The target, a gamma-glutamylcyclotransferase family protein from an unclassified Mucilaginibacter: MAYLFVYGTLLNDIGHQIVGSIAAKMQLGDHGQTSGALYDLGEYPALVETGNNADTVKGEVYIVTDAQMVFDILDEYEGVNDSPALYSRELKPVTLSGGQVVDCWVYVYQQPIEEHHLKIQGGDYITHRNSNINGI

The starting binder, a 70-residue miniprotein: MTALEELKEFVKRLAKEHNFPAKEKARFELMFEDAKRIPESELQRKLEEFQKRAAADGNYYKRFREVLRE

Folding the sequences together gives this model.
């Protein structure tokens, strides 16, 4: 069993046919949070490692069966095997809703954050996106 | 027009025609920066090969990456 921490709208963004091939292998297990700074890149978020514990990112933890198949597909979508890579897949501690800590795979942004990219205070992309859609 | 400019224009047309996801467009932009280091005649040959493979199936980024790495 492997765990995947999702802090954006990955399953909505991938597209219907790709979701169908991996959805049966992923089950939502809990909500959680992990260290990092979260940025709005306009159409998708970026979790960036900052080297400190001041910032956290909120998300969902999925239980992944058939990790090889699922991560082969997701790594391609996230550009993990590109040169240069768009994201890397990294193992990070995630604190669950009950306080338990588990190691989860997380897609971590590998490119520079630009001056126009907005930092998402509180690290909650879903709340941020809903506010921007409603206000913009 | 350079081979790199032709490549960017070709991908721009594909992105519009096939409604590329935002991350796929970002991945192409990164590879355009990498492609700047490829000599013009070699990049022209790779562009032609990419165009042939892109016409054969819908895995545009994957075919481009394969062609650039060959």
């Amino acid at each position: 069993m492997a765990y995947l921490f999702v802090y954006g709208t990955l399953l909505n963004d991938i597209g219907h046919q790709i979701v169908g091939s991996i959805a049966a292998k992923m089950q939502l297990g809990d909500h959680g949070q992990t260290s990092g700074a979260l940025y709005d890149l306009g159409e998708y978020p970026a979790l960036v490692e900052t080297g400190n514990n001041a910032d956290t990112v909120k998300g969902e933890v999925y239980i992944v069966t058939d990790a090889q198949m699922v991560f082969d597909i997701l790594d391609e979508y996230e550009g993990v095997n590109d040169s240069p890579a768009l994201y890397s897949r990294e193992l990070k501690p995630v604190t669950l809703s009950g306080g338990q800590v588990v190691d989860c795979w997380v897609y971590v942004y590998q490119q520079p954050i630009e001056e126009h990219h907005l930092k998402i205070q509180g690290g909650d992309y879903i709340t941020h996106r809903n506010s921007n859609i409603n206000g913009i | 027009m350079t081979a790199l400019e032709e490549l960017k224009e070709f991908v721009k047309r594909l992105a519009k025609e096939h409604n590329f996801p935002a991350k796929e467009k970002a991945r192409f932009e990164l590879m355009f920066e990498d492609a700047k280091r490829i000599p013009e005649s070699e990049l022209q040959r790779k562009l032609e090969e990419f165009q042939k493979r892109a016409a054969a199936d819908g895995n545009y980024y994957k075919r481009f990456r394969e062609v650039l790495r060959e």

The site on the target combined the helical residues E76, Y77 and E78 with strand residue Y87 and loops carrying E43, Y44, G79, N81 to P84, L86 and Q111. It was acidic, with aromatic and aliphatic patches, and the binder faced it with helices 2 and 4. Every structure and binding outcome here was a computational prediction, with nothing measured. Substitutions were always in the binder, each set made on the best design so far, the incumbent.

## Round 1: R27K, R69W

We begin with R27K and R69W. R27 formed salt bridges with target E76 and D82, hydrogen-bonded to the E76 backbone and lay against G79 and L86. R69 hydrogen-bonded to the backbone of target N81.

Honestly, this mutant looked like a big step backward in the prediction, with no reliable placement on the target. Lysine kept the charge but perhaps could not span two carboxylates as arginine did, though the bulky tryptophan may also have hurt.

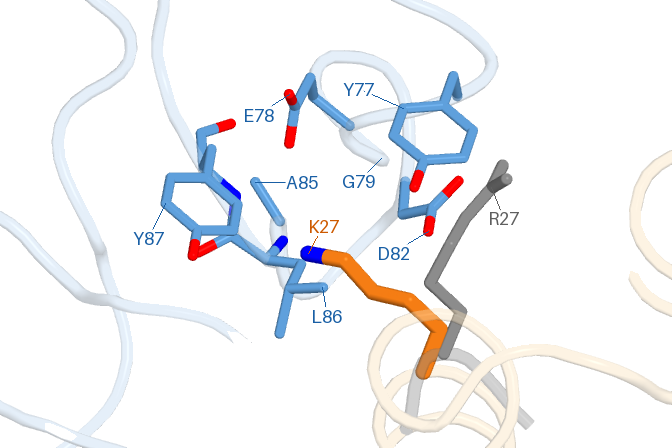
R27K overlaid on the earlier pose near target E78, G79 and D82, with the old side chain gray, the new one orange and target residues blue. Here and below, any dashes link polar atoms that lie close in one sampled model; the discussion ignores those that don't recur across predictions.

## Round 2: R27E, Y61E

Next came R27E, at that same bridging arginine, and Y61E. Y61, in helix 4, rested on target D82 and hydrogen-bonded to it.

In terms of predicted binding, the pair fell far below the incumbent. No dependable pose emerged, plausibly because the new carboxylates faced an already acidic surface.

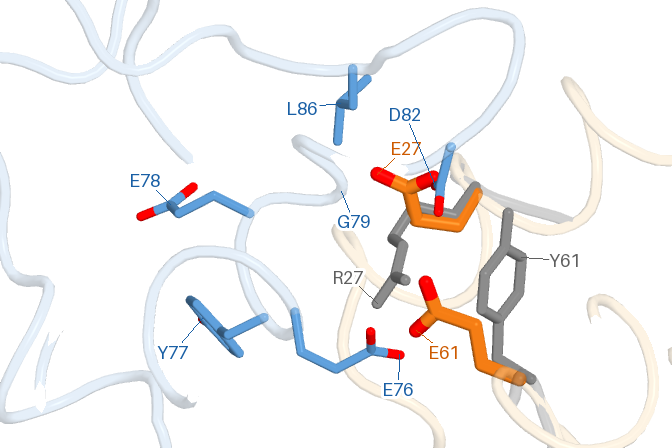
R27E and Y61E overlaid on the earlier pose near target E76 and D82.

## Round 3: R27V, L30Q, D34S, Y61W

This round combined R27V, L30Q, D34S and Y61W. R27 and Y61 both engaged target D82, L30 sat against target P84, L86 and Q111, and D34 grazed target S83.

In this binder, the set reduced predicted binding and left the pose uncertain. Valine could not form salt bridges and glutamine made a greasy contact polar, but neither effect was isolated.

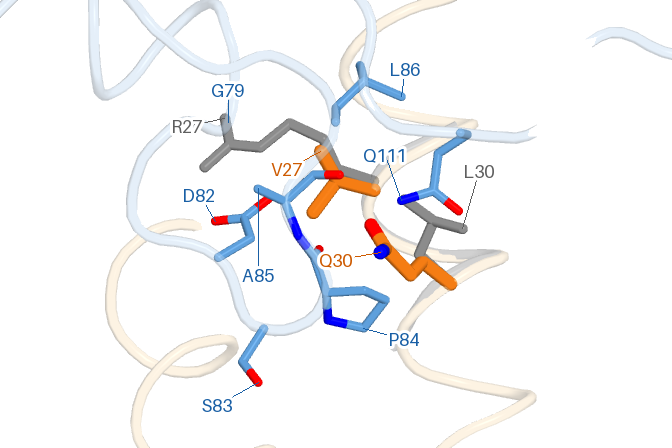
R27V and L30Q overlaid on the earlier pose near target D82, P84 and L86.

## Round 4: K23M, Y61W

Here K23M accompanied Y61W, at the tyrosine on target D82. K23 nestled among target Y44, Y77, L86 and Y87 and formed a salt bridge with E78.

The modelled mutant looked like a major setback, with no trustworthy docking. Methionine offered similar length without the charge, suggesting that the salt bridge mattered, although tryptophan could share the blame.

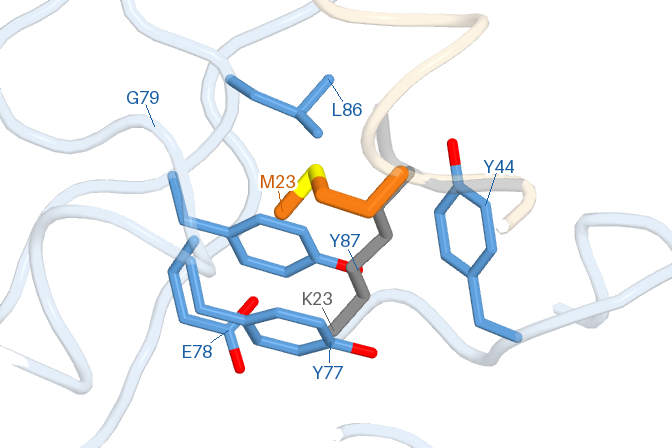
K23M overlaid on the earlier pose near target Y44, Y77, E78 and Y87.

## Round 5: K23Y, D34Y

K23Y and D34Y replaced the lysine paired with target E78 and the aspartate skimming target S83.

For predicted binding, this was a long step back from the incumbent, and the pose was unresolved. A rigid, neutral ring probably fitted the lysine's niche poorly, though the second tyrosine confounded that reading.

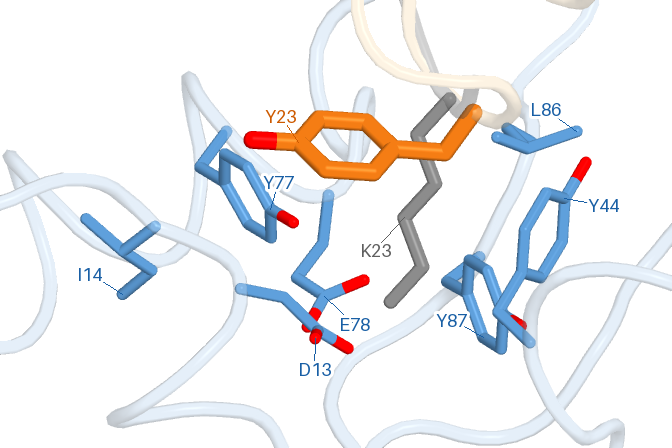
K23Y overlaid on the earlier pose near target Y44, Y77 and E78.

## Round 6: A22I, L30F

Then came A22I and L30F. A22 touched target E43 and Y44, while L30 leaned on target P84, L86 and Q111.

In this binder, the pair weakened computed binding and gave no firm arrangement. Both residues stayed hydrophobic, so shape may have been the difficulty.

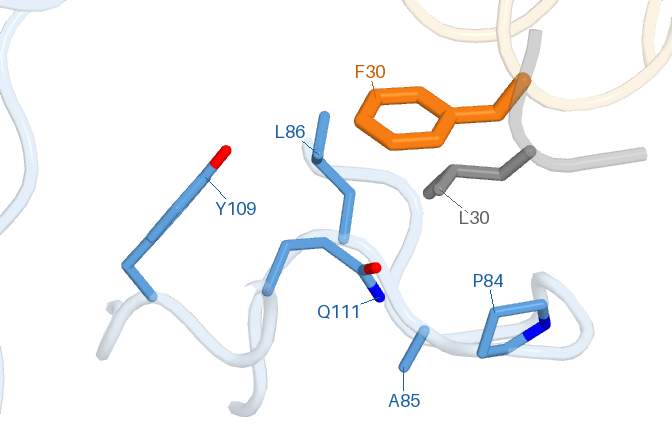
L30F beside target P84, L86 and Q111.

## Round 7: K23E, A26F

K23E reversed the charge facing target E78, and A26F enlarged an alanine that touched target L86.

Honestly, the prediction looked much worse, and the binder found no convincing position. Repulsion from E78 and crowding by the phenylalanine were both plausible causes.

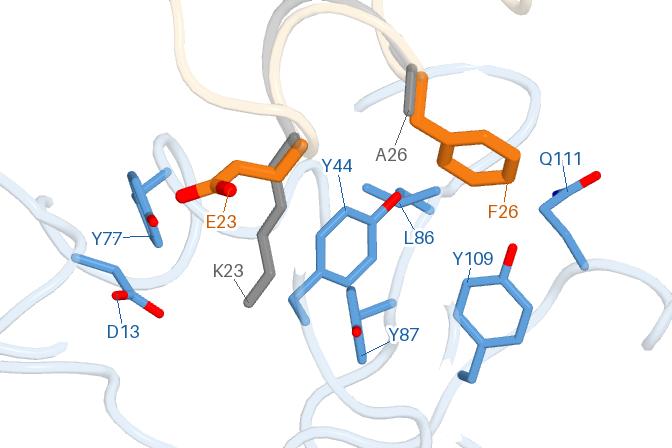
K23E and A26F overlaid on the earlier pose near target Y44, Y77 and L86.

## Round 8: E24Q, D34V

E24Q and D34V each removed a negative charge from helix 2. E24 had no consistent target contact, and D34 only brushed target S83.

In terms of predicted binding, this was an improvement, and it became the incumbent. Q24 still made no lasting contact, and V34 just grazed target S83 and P84. Those contacts explained little, but shedding negative charge near an acidic target may have helped.

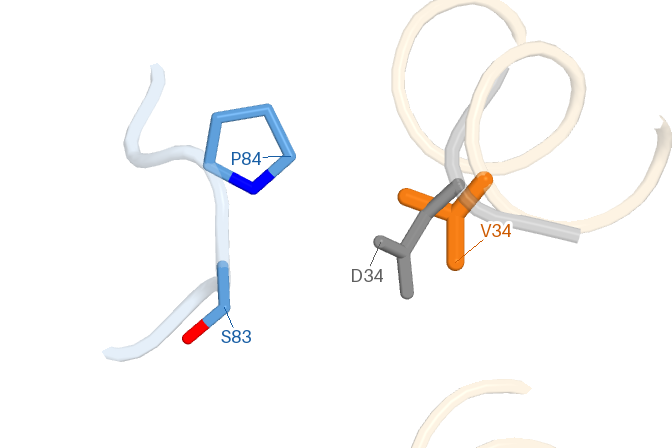
D34V beside target S83 and P84.

## Round 9: A22Q, A26D, F32L, Y61V

This set comprised A22Q, A26D, F32L and Y61V. A22 touched target E43 and Y44, A26 touched target L86, and Y61 hydrogen-bonded to target D82. F32 made no regular contact.

In this binder, the set greatly boosted predicted binding, and all four were carried forward. Q22 kept the alanine's partners, while D26 lay against target Y44 and hydrogen-bonded to it. L32 stayed off the interface, and V61 only skimmed target E76, so the tyrosine's hydrogen bond was dispensable here.

Elsewhere, binder Q24 now rested on target Y77 and hydrogen-bonded to its backbone, binder M31 met target D82, and binder L30 left target L86. The new hydrogen bonds and a slight reseating may explain the gain, but no single substitution could claim it.

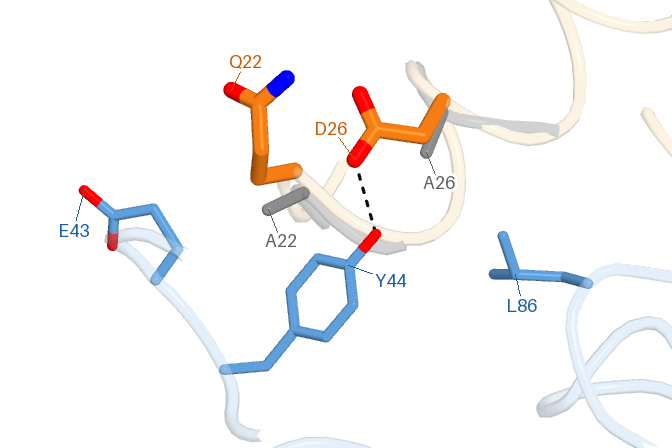
A22Q and A26D beside target E43, Y44 and L86.

## Round 10: K23E, R27V, L30Y, R65E

Next were K23E, R27V, L30Y and R65E. K23 paired with target E78, R27 and R65 each bridged target E76 and D82, and L30 touched target P84 and Q111.

The mutant looked like a severe step backward computationally, with no credible pose. Stripping out the positive partners of the target's acids, and reversing two of them, probably sufficed.

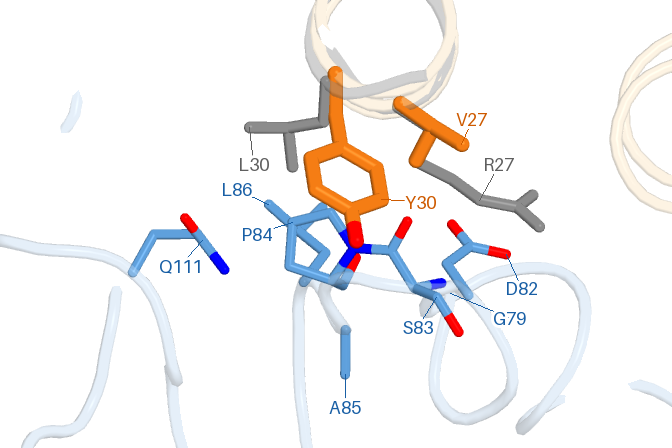
L30Y and R27V overlaid on the earlier pose near target D82, P84 and Q111.

## Round 11: F10Y, K12E, F20L, R69N

F10Y, K12E and F20L changed residues in helix 1 and the following loop that had no stable target contact. R69N replaced an arginine now hydrogen-bonded to target S83 and the N81 backbone.

For predicted binding, this was neither a gain nor a loss, and the incumbent stayed. The first three remained out of contact, N69 barely reached target S83, and binder L30 lost target P84. R69's hydrogen bonds therefore seemed expendable, unless the other changes compensated.

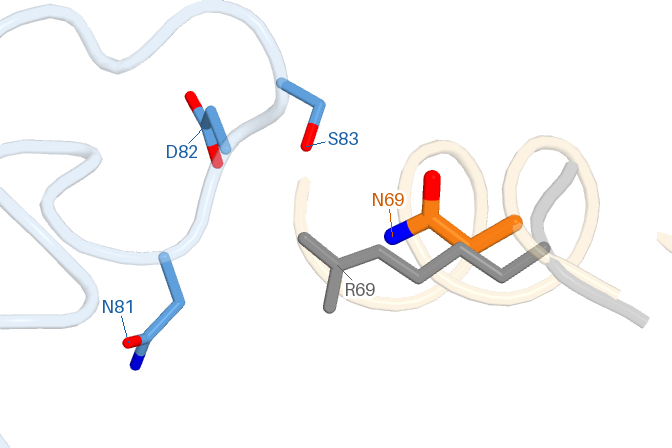
R69N beside target N81, D82 and S83.

## Round 12: D26Y, R27E

D26Y and R27E altered neighbors, the aspartate bonded to target Y44 and the arginine bridging target E76 and D82.

In this binder, they sharply reduced predicted binding, and no clear pose remained. Charge reversal was a likely cause, and a ring at 26 may have added crowding.

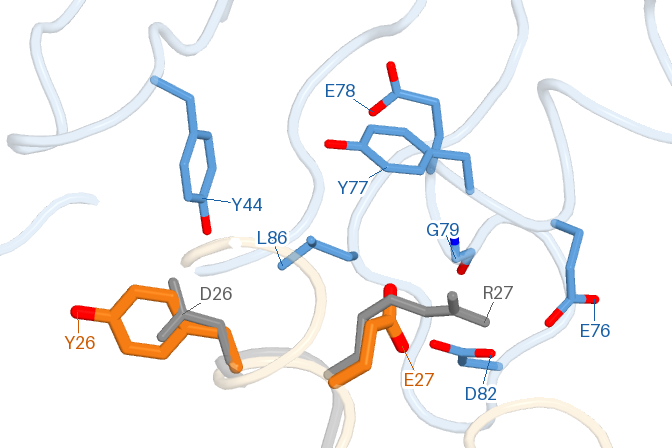
R27E and D26Y overlaid on the earlier pose near target Y44, E76 and D82.

## Round 13: K12E, Q24M, L30I, K62Q

This round joined K12E, away from the interface, with Q24M, L30I and K62Q. Q24 hydrogen-bonded to the backbone of target Y77, L30 touched target P84 and Q111, and K62 lay against target E76.

Honestly, the modelled mutant looked far worse, and its placement was doubtful. K12E had been tolerated in round 11, so suspicion fell on the lost amide at 24, the altered branching at 30 or the lost charge at 62.

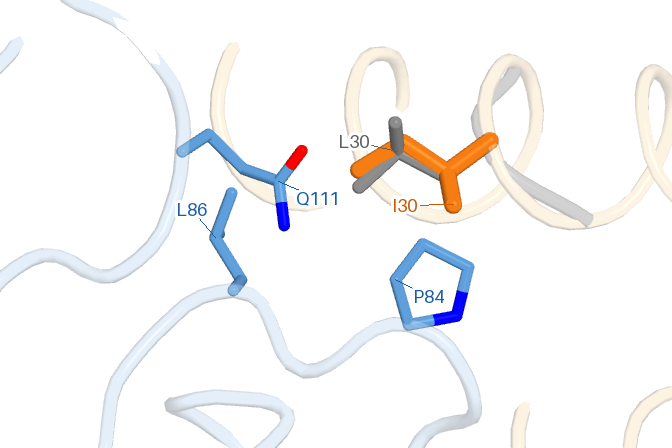
L30I overlaid on the earlier pose near target P84, L86 and Q111.

## Round 14: V34Y, R69Y

V34Y and R69Y placed tyrosines by the same target loop. V34 grazed target S83 and P84, and R69 hydrogen-bonded to target N81 and S83.

In terms of predicted binding, this was a large step backward. Y34 made no persistent contact, Y69 rested on target S83 and hydrogen-bonded to its backbone, and binder M31 lost target D82. These small shifts did not explain so large a drop, though bulky rings may have suited this edge poorly.

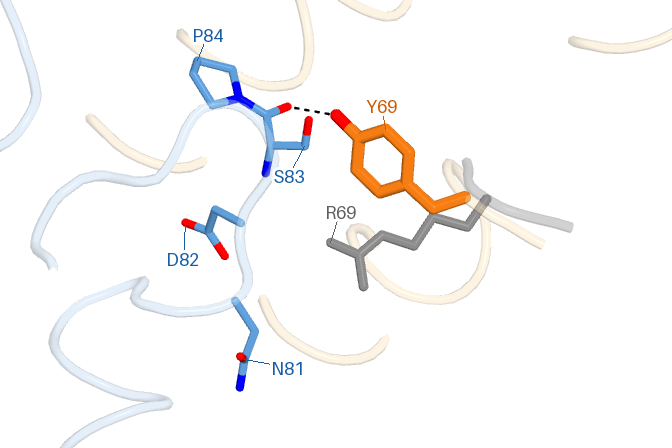
R69Y beside target N81, D82 and S83.

## Round 15: R27Y, R69K

R27Y and R69K replaced the arginine on target E76 and D82 and the one on target N81 and S83.

In this binder, the pair cut computed binding steeply and yielded no believable complex. Since asparagine had been tolerated at 69, the lost salt bridges at 27 were the likelier cause.

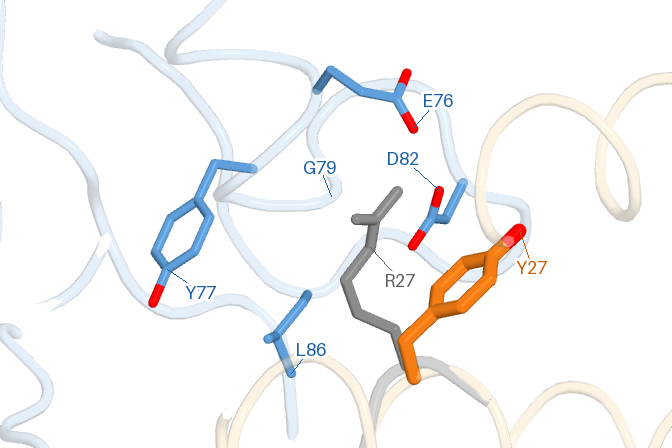
R27Y overlaid on the earlier pose near target E76, D82 and L86.

## Round 16: R27N, V61Y

R27N shortened the bridging arginine, and V61Y restored tyrosine where valine had lightly touched target E76.

This mutant looked like a big step backward in the model, without a settled pose. Asparagine lacked arginine's reach and charge, and the tyrosine may also have undone part of round 9's gain.

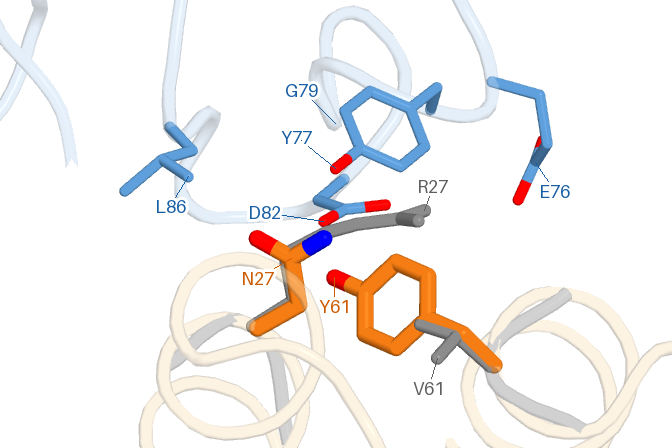
R27N and V61Y overlaid on the earlier pose near target E76, G79 and D82.

## What this target wants

The best design came from round 9 and carried A22Q, E24Q, A26D, F32L, D34V and Y61V. It had a confidently modelled interface and was predicted to bind far better than the start.

Its sequence: MTALEELKEFVKRLAKEHNFPQKQKDRFELMLEVAKRIPESELQRKLEEFQKRAAADGNYVKRFREVLRE

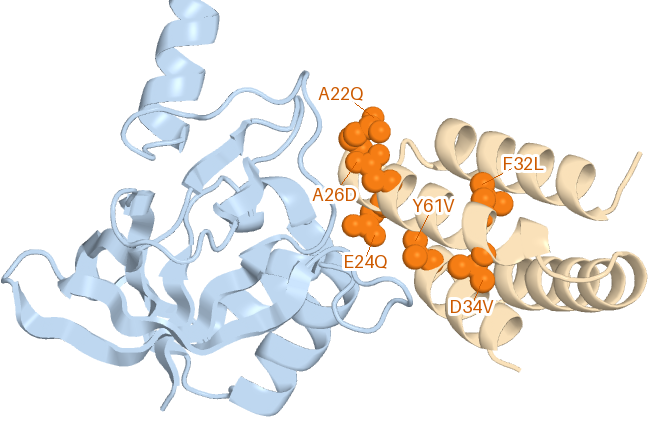
The whole final complex, with the target pale blue, the binder pale orange and side chains changed from the start as orange spheres.

The predictions favored long, positive side chains against the target's acids: binder K23 threading past aromatics to target E78, and binder R27 and R65 bridging target E76 and D82, with binder K62 alongside. Every variant replacing K23 or R27 fared worse, though each carried other changes too.

Around that core, they favored polar partners for the target's tyrosines, with binder Q22 and D26 at Y44 and binder Q24 at the Y77 backbone. The preferred design also had leucine at binder position 30, against target P84 and Q111, and compact valines at 34 and 61, while 69 seemed to accept arginine or asparagine.

They argued against neutralizing or reversing the central charges, and against new aromatic bulk at binder positions 23, 26, 27, 30, 34, 61 and 69. Negative charge was a matter of placement: it was accepted beside target Y44, but disfavored opposite E76, E78 and D82.